A binder for this site on a bacterial VOC domain-containing protein has to cover greasy side chains, spread over helices, loops and strands, while accommodating the charged groups among them. Burying nonpolar surface is generally favorable, but burying a charge without a partner is costly.

Target sequence: MSVDAIKVGMIIVMEPDLEKSVKFFKDLGFPLKFHLEEKWAEFAIGDVKMGLCPTSSEVIEHHTGVILEVPDVRKTFEEFKAHGVEFVKEPFEAVHGIMCSFKDPGGNIFDLYQPTPEKVQEMIKKMQEQEAAGKPIDLQDFEPSSSDTDSEA

Starting binder sequence: GELSEEDKIVRMLKYEFIVKILFFRQMYRHYHHHHHHHYHEALLKVIRFLAKEQLEKARKMGLEGAKEYREFLEYVDDLIRRLQ

The two are predicted to dock like this:
């Protein structure tokens, strides 16, 4: 089917201050591939292009839904924090990995994500051990540790 | 106690179900903080869908007669009851 040939070619992020955001991503080490001052910028994220597009609209702080996969979230967090990056959520344990969320100058929120498939296997082993001990599986016992940034009971 | 091979398979299907629910809960809460009064309804719908999916896999494998199949059904019913 033709859908099988579809690829994500580009994501576009709207920026109220393009030049400030270009500097932000450039200073973090994102590869800048094309920059037309105050008009457009294009970064590479692996095989996907990330376009920065100026907007006159005020960008309200929001999740872009973009998840940037990295080998070591805690290391990247420390590096980005040392560059003055504002984090909406510090590194926390997710079911399948470690995650945190940072904000660019326009209020666009990105997630950093480190897959940890070994944690899923450890969770399954714990479930097996609990059932072997006659204890029913309670979902609360298997939720990743809550963080102060997401600690609703 | 030692589980039959059929019961081991059904237990693994249950654990996959549980992992998927935990993932859904965490990601849903991550993106829909504070003003999400529809969360419980969405969670219940996902639980019913995922349970149906995993139980169908067990039925296609001919595991409907396994003891752990009944245990899985009861687990799902109890989970839904406690979350309503």
């Amino acid at each position: 089917m033709s859908v099988d040939a579809i690829k994500v070619g580009m994501i576009i992020v709207m920026e109220p201050d393009l030049e400030k955001s270009v500097k932000f991503f450039k200073d973090l080490g994102f590869p800048l591939k094309f920059h037309l001052e105050e008009k457009w910028a294009e970064f590479a994220i692996g095989d996907v292009k990330m376009g920065l597009c100026p907007t006159s609209s005020e960008v309200i702080e929001h999740h872009t839904g973009v998840i940037l996969e990295v080998p070591d979230v805690r290391k990247t967090f420390e590096e980005f924090k040392a560059h003055g990056v504002e984090f909406v959520k510090e590194p926390f344990e997710a079911v399948h990995g470690i995650m945190c969320s940072f904000k660019d100058p326009g209020g666009n929120i990105f997630d950093l994500y480190q897959p940890t498939p070994e944690k899923v296997q450890e969770m399954i082993k714990k479930m097996q051990e609990q059932e072997a001990a006659g204890k029913p599986i309670d979902l609360q016992d298997f939720e990743p540790s809550s963080s102060d940034t997401d600690s609703e009971a | 106690g030692e589980l039959s091979e059929e019961d081991k398979i059904v237990r693994m299907l249950k654990y996959e179900f549980i992992v998927k629910i935990l993932f859904f809960r965490q990601m849903y809460r991550h993106y829909h903080h504070h003003h999400h009064h529809h969360y419980h309804e969405a969670l219940l719908k996902v639980i019913r869908f995922l349970a149906k999916e995993q139980l169908e896999k067990a039925r296609k494998m001919g595991l409907e007669g396994a003891k752990e199949y009944r245990e899985f059904l009861e687990y799902v019913d109890d989970l839904i009851r406690r979350l309503q």

None of these binders has been made or tested, and all structures and outcomes are computed. The 84-residue minibinder meets the target mainly through helix 1, with some help from helix 3. Each trial alters the reference, the best design so far, at several positions, so an outcome belongs to the whole set of replacements. Numbered positions always refer to the binder.

## Trial 1: Two tyrosines

With Y to F at position 15 and Y to L at position 75, the modelled interface deteriorates sharply, and no reliable pose emerges. In the reference, binder Y15 lies against target I124, M127 and Q128 and hydrogen-bonds to E131, while binder Y75 bonds to the backbone of target I137. Both replacements remove a hydroxyl, suggesting that at least one of these bonds matters.

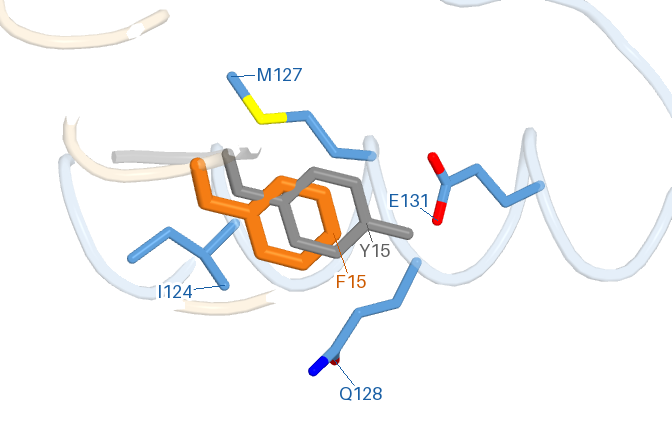
Y to F at position 15 beside target I124, M127, Q128 and E131, with the old side chain gray, the new one orange and the target blue. Throughout, dashed lines are the polar contacts of just the one model drawn; the text follows the consensus of the predictions, so the two can differ.

## Trial 2: Positions 15, 23, 25 and 79

This trial combines Y to S at position 15, F to Y at position 23, R to K at position 25 and L to Q at position 79. It is predicted to bind worse. Serine reaches only target I124, and lysine trades a salt bridge with target E143 for backbone hydrogen bonds. The other new side chains keep their partners, but binder R11 loses target E131. Weaker coverage of the target helix is a plausible cause.

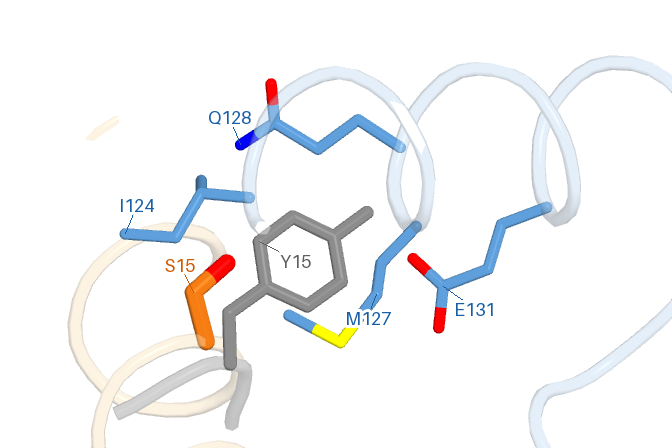
Y to S at position 15, with target I124, M127, Q128 and E131.

## Trial 3: Arginines and tyrosines

The modelled interface deteriorates with R to M at position 11, R to D at position 25, Y to L at position 31 and Y to K at position 75. Methionine still touches target E131 but cannot pair with its charge, and aspartate puts a like charge beside target E143. The hydrogen bonds to target D111 and I137 made by the two tyrosines also disappear. The reference stays.

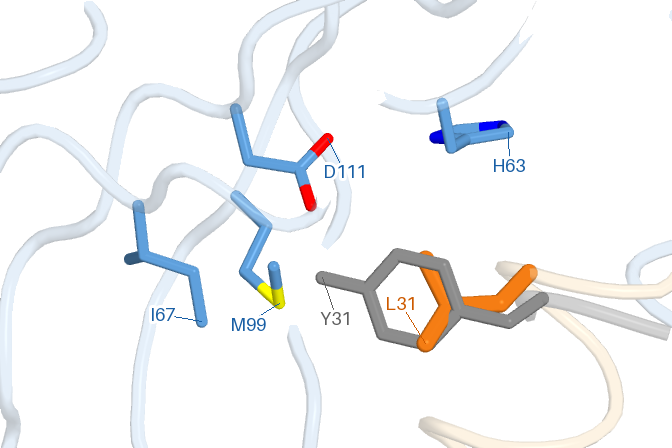
Y to L at position 31, with target H63, I67, M99 and D111.

## Trial 4: Along helix 1

Here the replacements are R to H at position 11, K to R at position 14, I to K at position 18 and L to E at position 22. Predicted binding is far worse, with no dependable pose. Positions 18 and 22 normally cover target M127, I137, L139 and F142, a greasy patch that probably resists buried charges. The salt bridges to target E131 may suffer too.

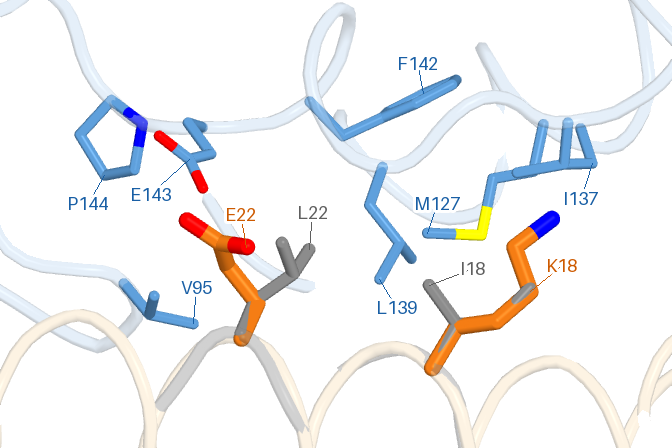
L to E at position 22 and I to K at position 18, overlaid on the earlier pose near target M127, I137, L139 and F142.

## Trial 5: Positions 14, 15, 30 and 75

K to Y at position 14, Y to K at position 15, H to I at position 30 and Y to F at position 75 give a much worse modelled interface. The binder's placement becomes uncertain. All four original residues make polar contacts, including the hydrogen bonds from binder H30 to target K89 and D111, which isoleucine cannot supply.

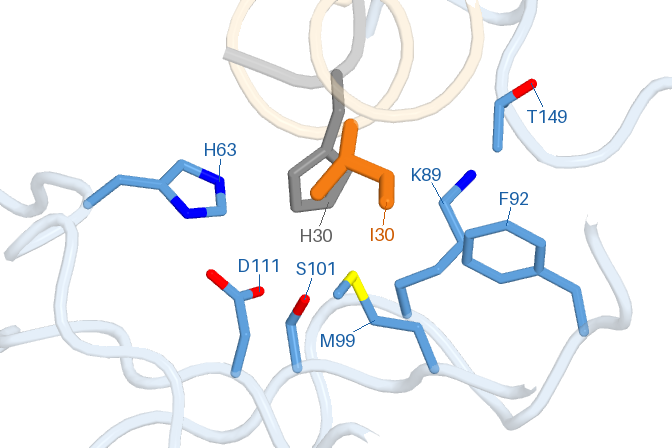
H to I at position 30, with target H63, K89, F92 and D111.

## Trial 6: Positions 18 and 31

After I to D at position 18 and Y to T at position 31, the design is predicted to bind much worse and finds no convincing pose. Aspartate would face nonpolar target M127, I137 and L139. Threonine keeps a hydroxyl, but is probably too short to reach target D111.

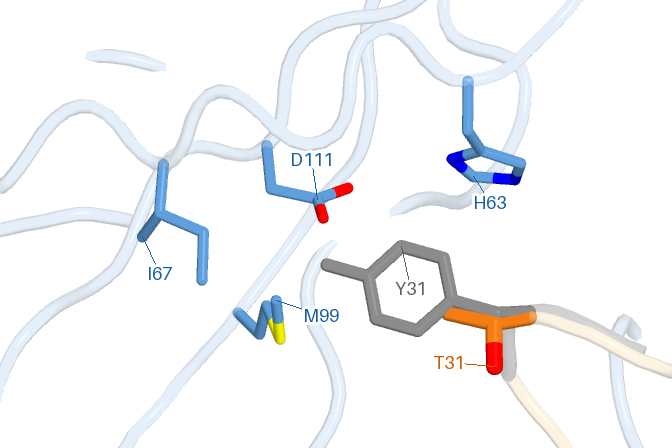
Y to T at position 31, overlaid on the earlier pose near target H63 and D111.

## Trial 7: Positions 11, 31, 33 and 79

R to A at position 11, Y to V at position 31, H to N at position 33 and L to F at position 79 worsen the modelled interface. Alanine loses target E131, valine loses H63 and D111, and asparagine gives up a faint contact with E152. Phenylalanine still rests on target L139. A new salt bridge from binder R29 to target D150 apparently does not compensate.

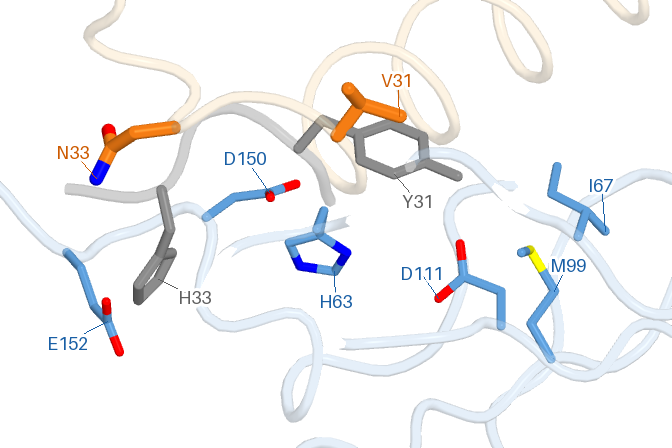
Y to V at position 31 and H to N at position 33, with target H63, D111, D150 and E152.

## Trial 8: The middle of helix 1

With V to I at position 19 and F to W at position 23, the modelled interface improves. Position 19 shifts from target H96 and V120 to M123 and I124. Tryptophan keeps target H96 and exchanges V95 for Y113. Both side chains grow while remaining hydrophobic, which may fill the space better. This design becomes the reference.

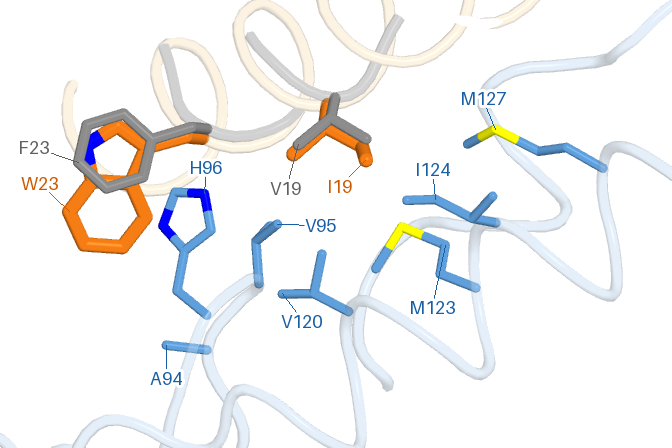
V to I at position 19 and F to W at position 23, with target V95, H96, V120, M123 and I124.

## Trial 9: Positions 18, 22, 25 and 27

I to D at position 18, L to F at position 22, R to L at position 25 and M to R at position 27 make predicted binding far worse. No trustworthy pose remains. Charges replace the nonpolar partners of target M127 and M99, and leucine cannot form the salt bridge to target E143. The effect of phenylalanine cannot be separated from these changes.

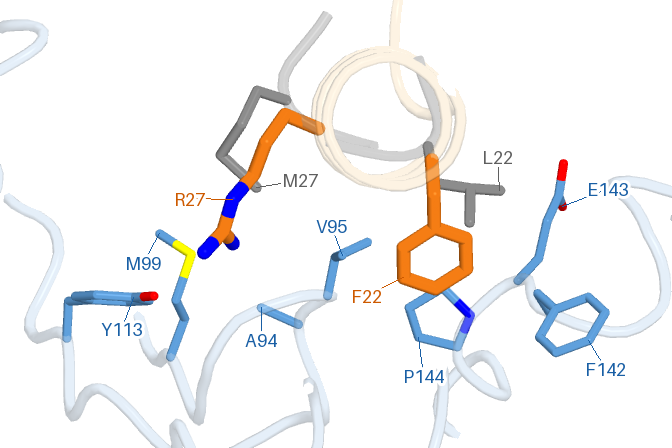
L to F at position 22 and M to R at position 27, overlaid on the earlier pose near target V95, M99, F142 and E143.

## Trial 10: Positions 21 and 30

The modelled interface deteriorates greatly with I to K at position 21 and H to Q at position 30. Position 21 only grazes target L139 either way. Glutamine keeps the hydrogen bond to target D111 but loses the bond to K89 and the ring's packing against H63 and F92. Neighboring contacts loosen too, so histidine may help seat the helix.

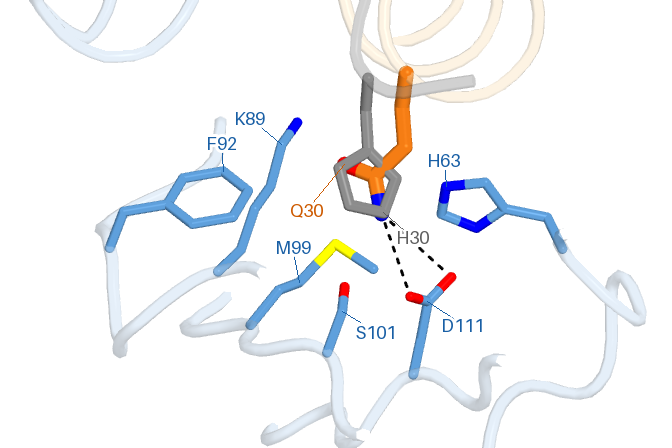
H to Q at position 30, with target H63, K89, F92 and D111.

## Trial 11: Positions 18, 33, 39 and 46

I to V at position 18, H to G at position 33, Y to F at position 39 and V to A at position 46 yield a design predicted to bind better. Valine keeps target M127 and I137 but releases L139. The other positions, in the binder's loop and helix 2, make no lasting target contact, so the contacts do not explain the gain. All four replacements are carried forward.

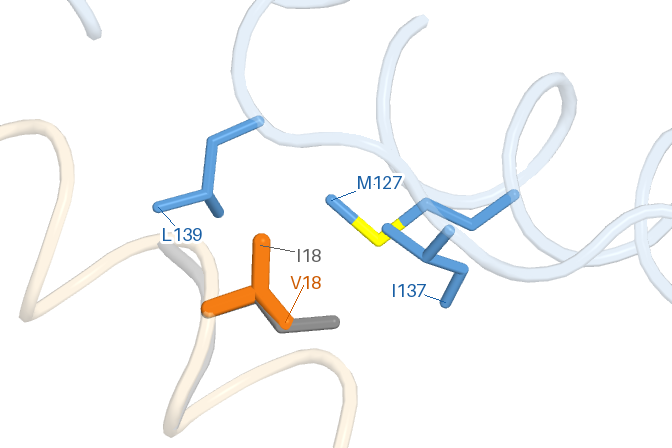
I to V at position 18, with target M127, I137 and L139.

## Trial 12: Positions 16 and 36

E to Y at position 16 and H to D at position 36 improve the modelled interface. Glutamate had no stable partner, whereas tyrosine lies against target I124, which binder I19 now leaves. Aromatic cover for this nonpolar residue may be the benefit, though the aspartate could act indirectly from the loop. Both replacements enter the reference.

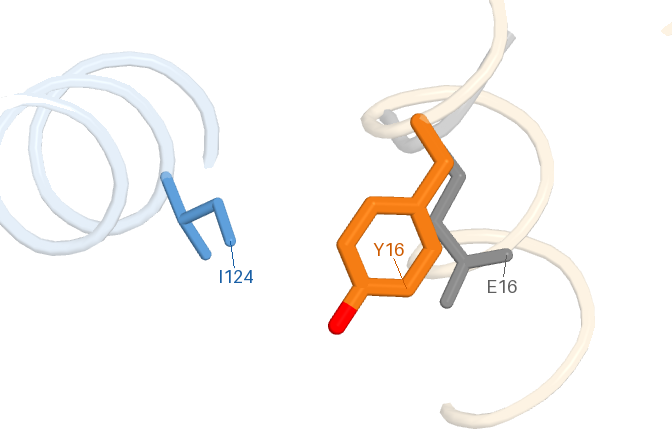
E to Y at position 16, with target I124.

## Trial 13: Helix 3

With K to E at position 67 and L to V at position 83, predicted binding is much worse. Neither position holds the target before or after, yet binder R11 loses its salt bridge to target E131 and the packing of helix 1 shifts. An indirect effect on the binder's fold or charge is possible.

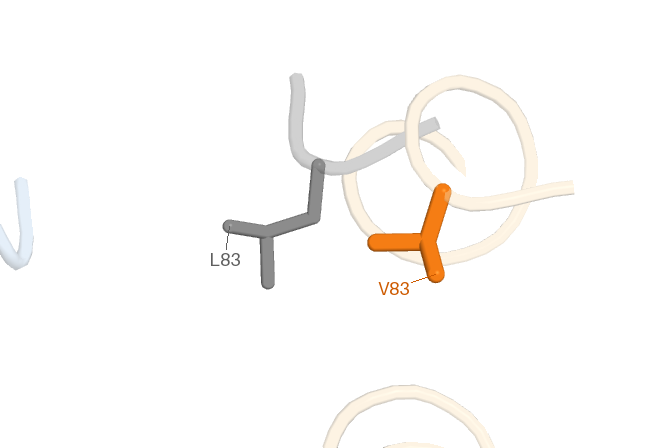
L to V at position 83, with the old binder overlaid on the new pose and no target residue near enough to draw.

## Trial 14: Positions 18 and 83

V to I at position 18 and L to Y at position 83 cause a large deterioration in the modelled interface. Isoleucine touches target M127 and I137 just as valine does, and position 83 stays clear of the target. The contacts offer no explanation, although trial 13 also alters binder L83, hinting at a structural role.

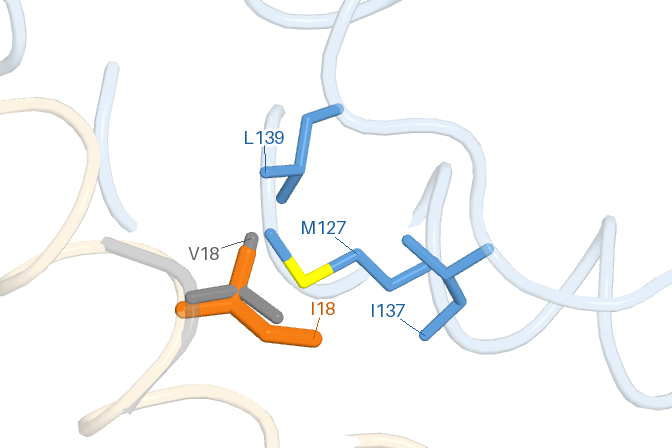
V to I at position 18, with target M127, I137 and L139.

## Trial 15: Positions 22 and 34

The design carrying L to V at position 22 and H to Y at position 34 is predicted to bind worse. Valine keeps target V95 and F142 but swaps L139 for M123, and binder Q26 loses its bond to the target E93 backbone. Position 34 has no lasting partner either way. Leucine's longer reach may suit this patch better.

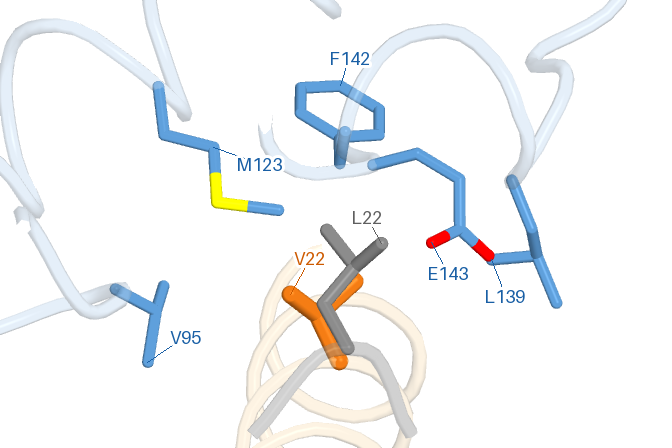
L to V at position 22, with target V95, M123, L139 and F142.

## Trial 16: Positions 16 and 27

Y to W at position 16 and M to E at position 27 leave the modelled interface far worse. Tryptophan adds target V120 to its I124 contact, but binder Y15 loses I124. Glutamate abandons target M99 and merely brushes H96. Either crowding by the larger ring or the loss of methionine's nonpolar packing could be responsible.

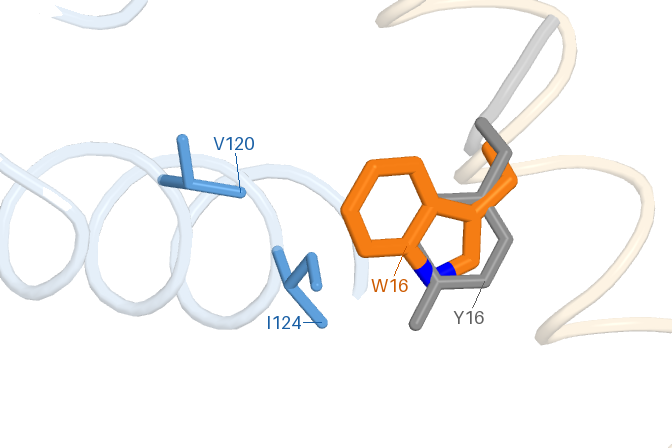
Y to W at position 16, with target V120 and I124.

## What the target asks of a binder

The best design comes from trial 12 and includes the replacements of trials 8 and 11. It is predicted to bind far better than the start, with a confidently modelled interface.

Final binder sequence: GELSEEDKIVRMLKYYFVIKILWFRQMYRHYHGHHDHHFHEALLKAIRFLAKEQLEKARKMGLEGAKEYREFLEYVDDLIRRLQ

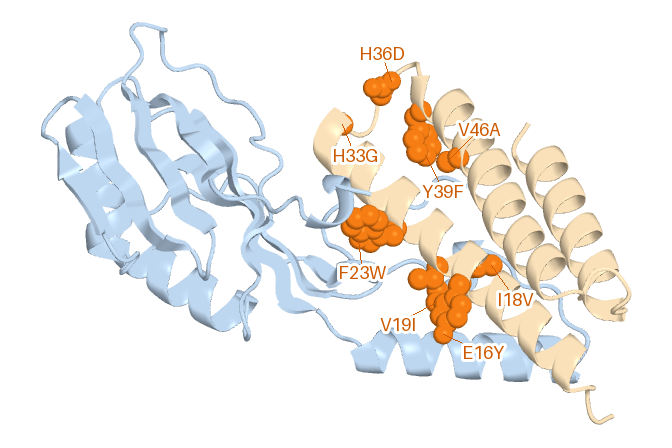
The final complex, with the target pale blue, the binder pale orange and side chains that differ from the start as orange spheres.

The predictions favor a nonpolar face on helix 1: binder V18, I19 and L22 over target M123, M127, I137, L139 and F142, with binder W23 against target V95 and H96, and binder M27 against target M99. Tyrosine at position 16 adds cover for target I124, and binder L79 rests on target L139.

Around that face, they favor side chains that both pack and hydrogen-bond: binder Y15 to target E131, H30 to K89 and D111, Y31 to D111, and Y75 to the I137 backbone. Binder Q26 engages the backbone of target E93 and V95. Positive residues at positions 11, 14 and 25 complement target E131 and E143.

Although no replacement is tested alone, the predictions argue against charges at positions 18, 22 and 27, an acid at position 25, and giving up the ring at position 30 or the tyrosines at positions 15, 31 and 75. They also favor keeping binder L83, even though it lies away from the target.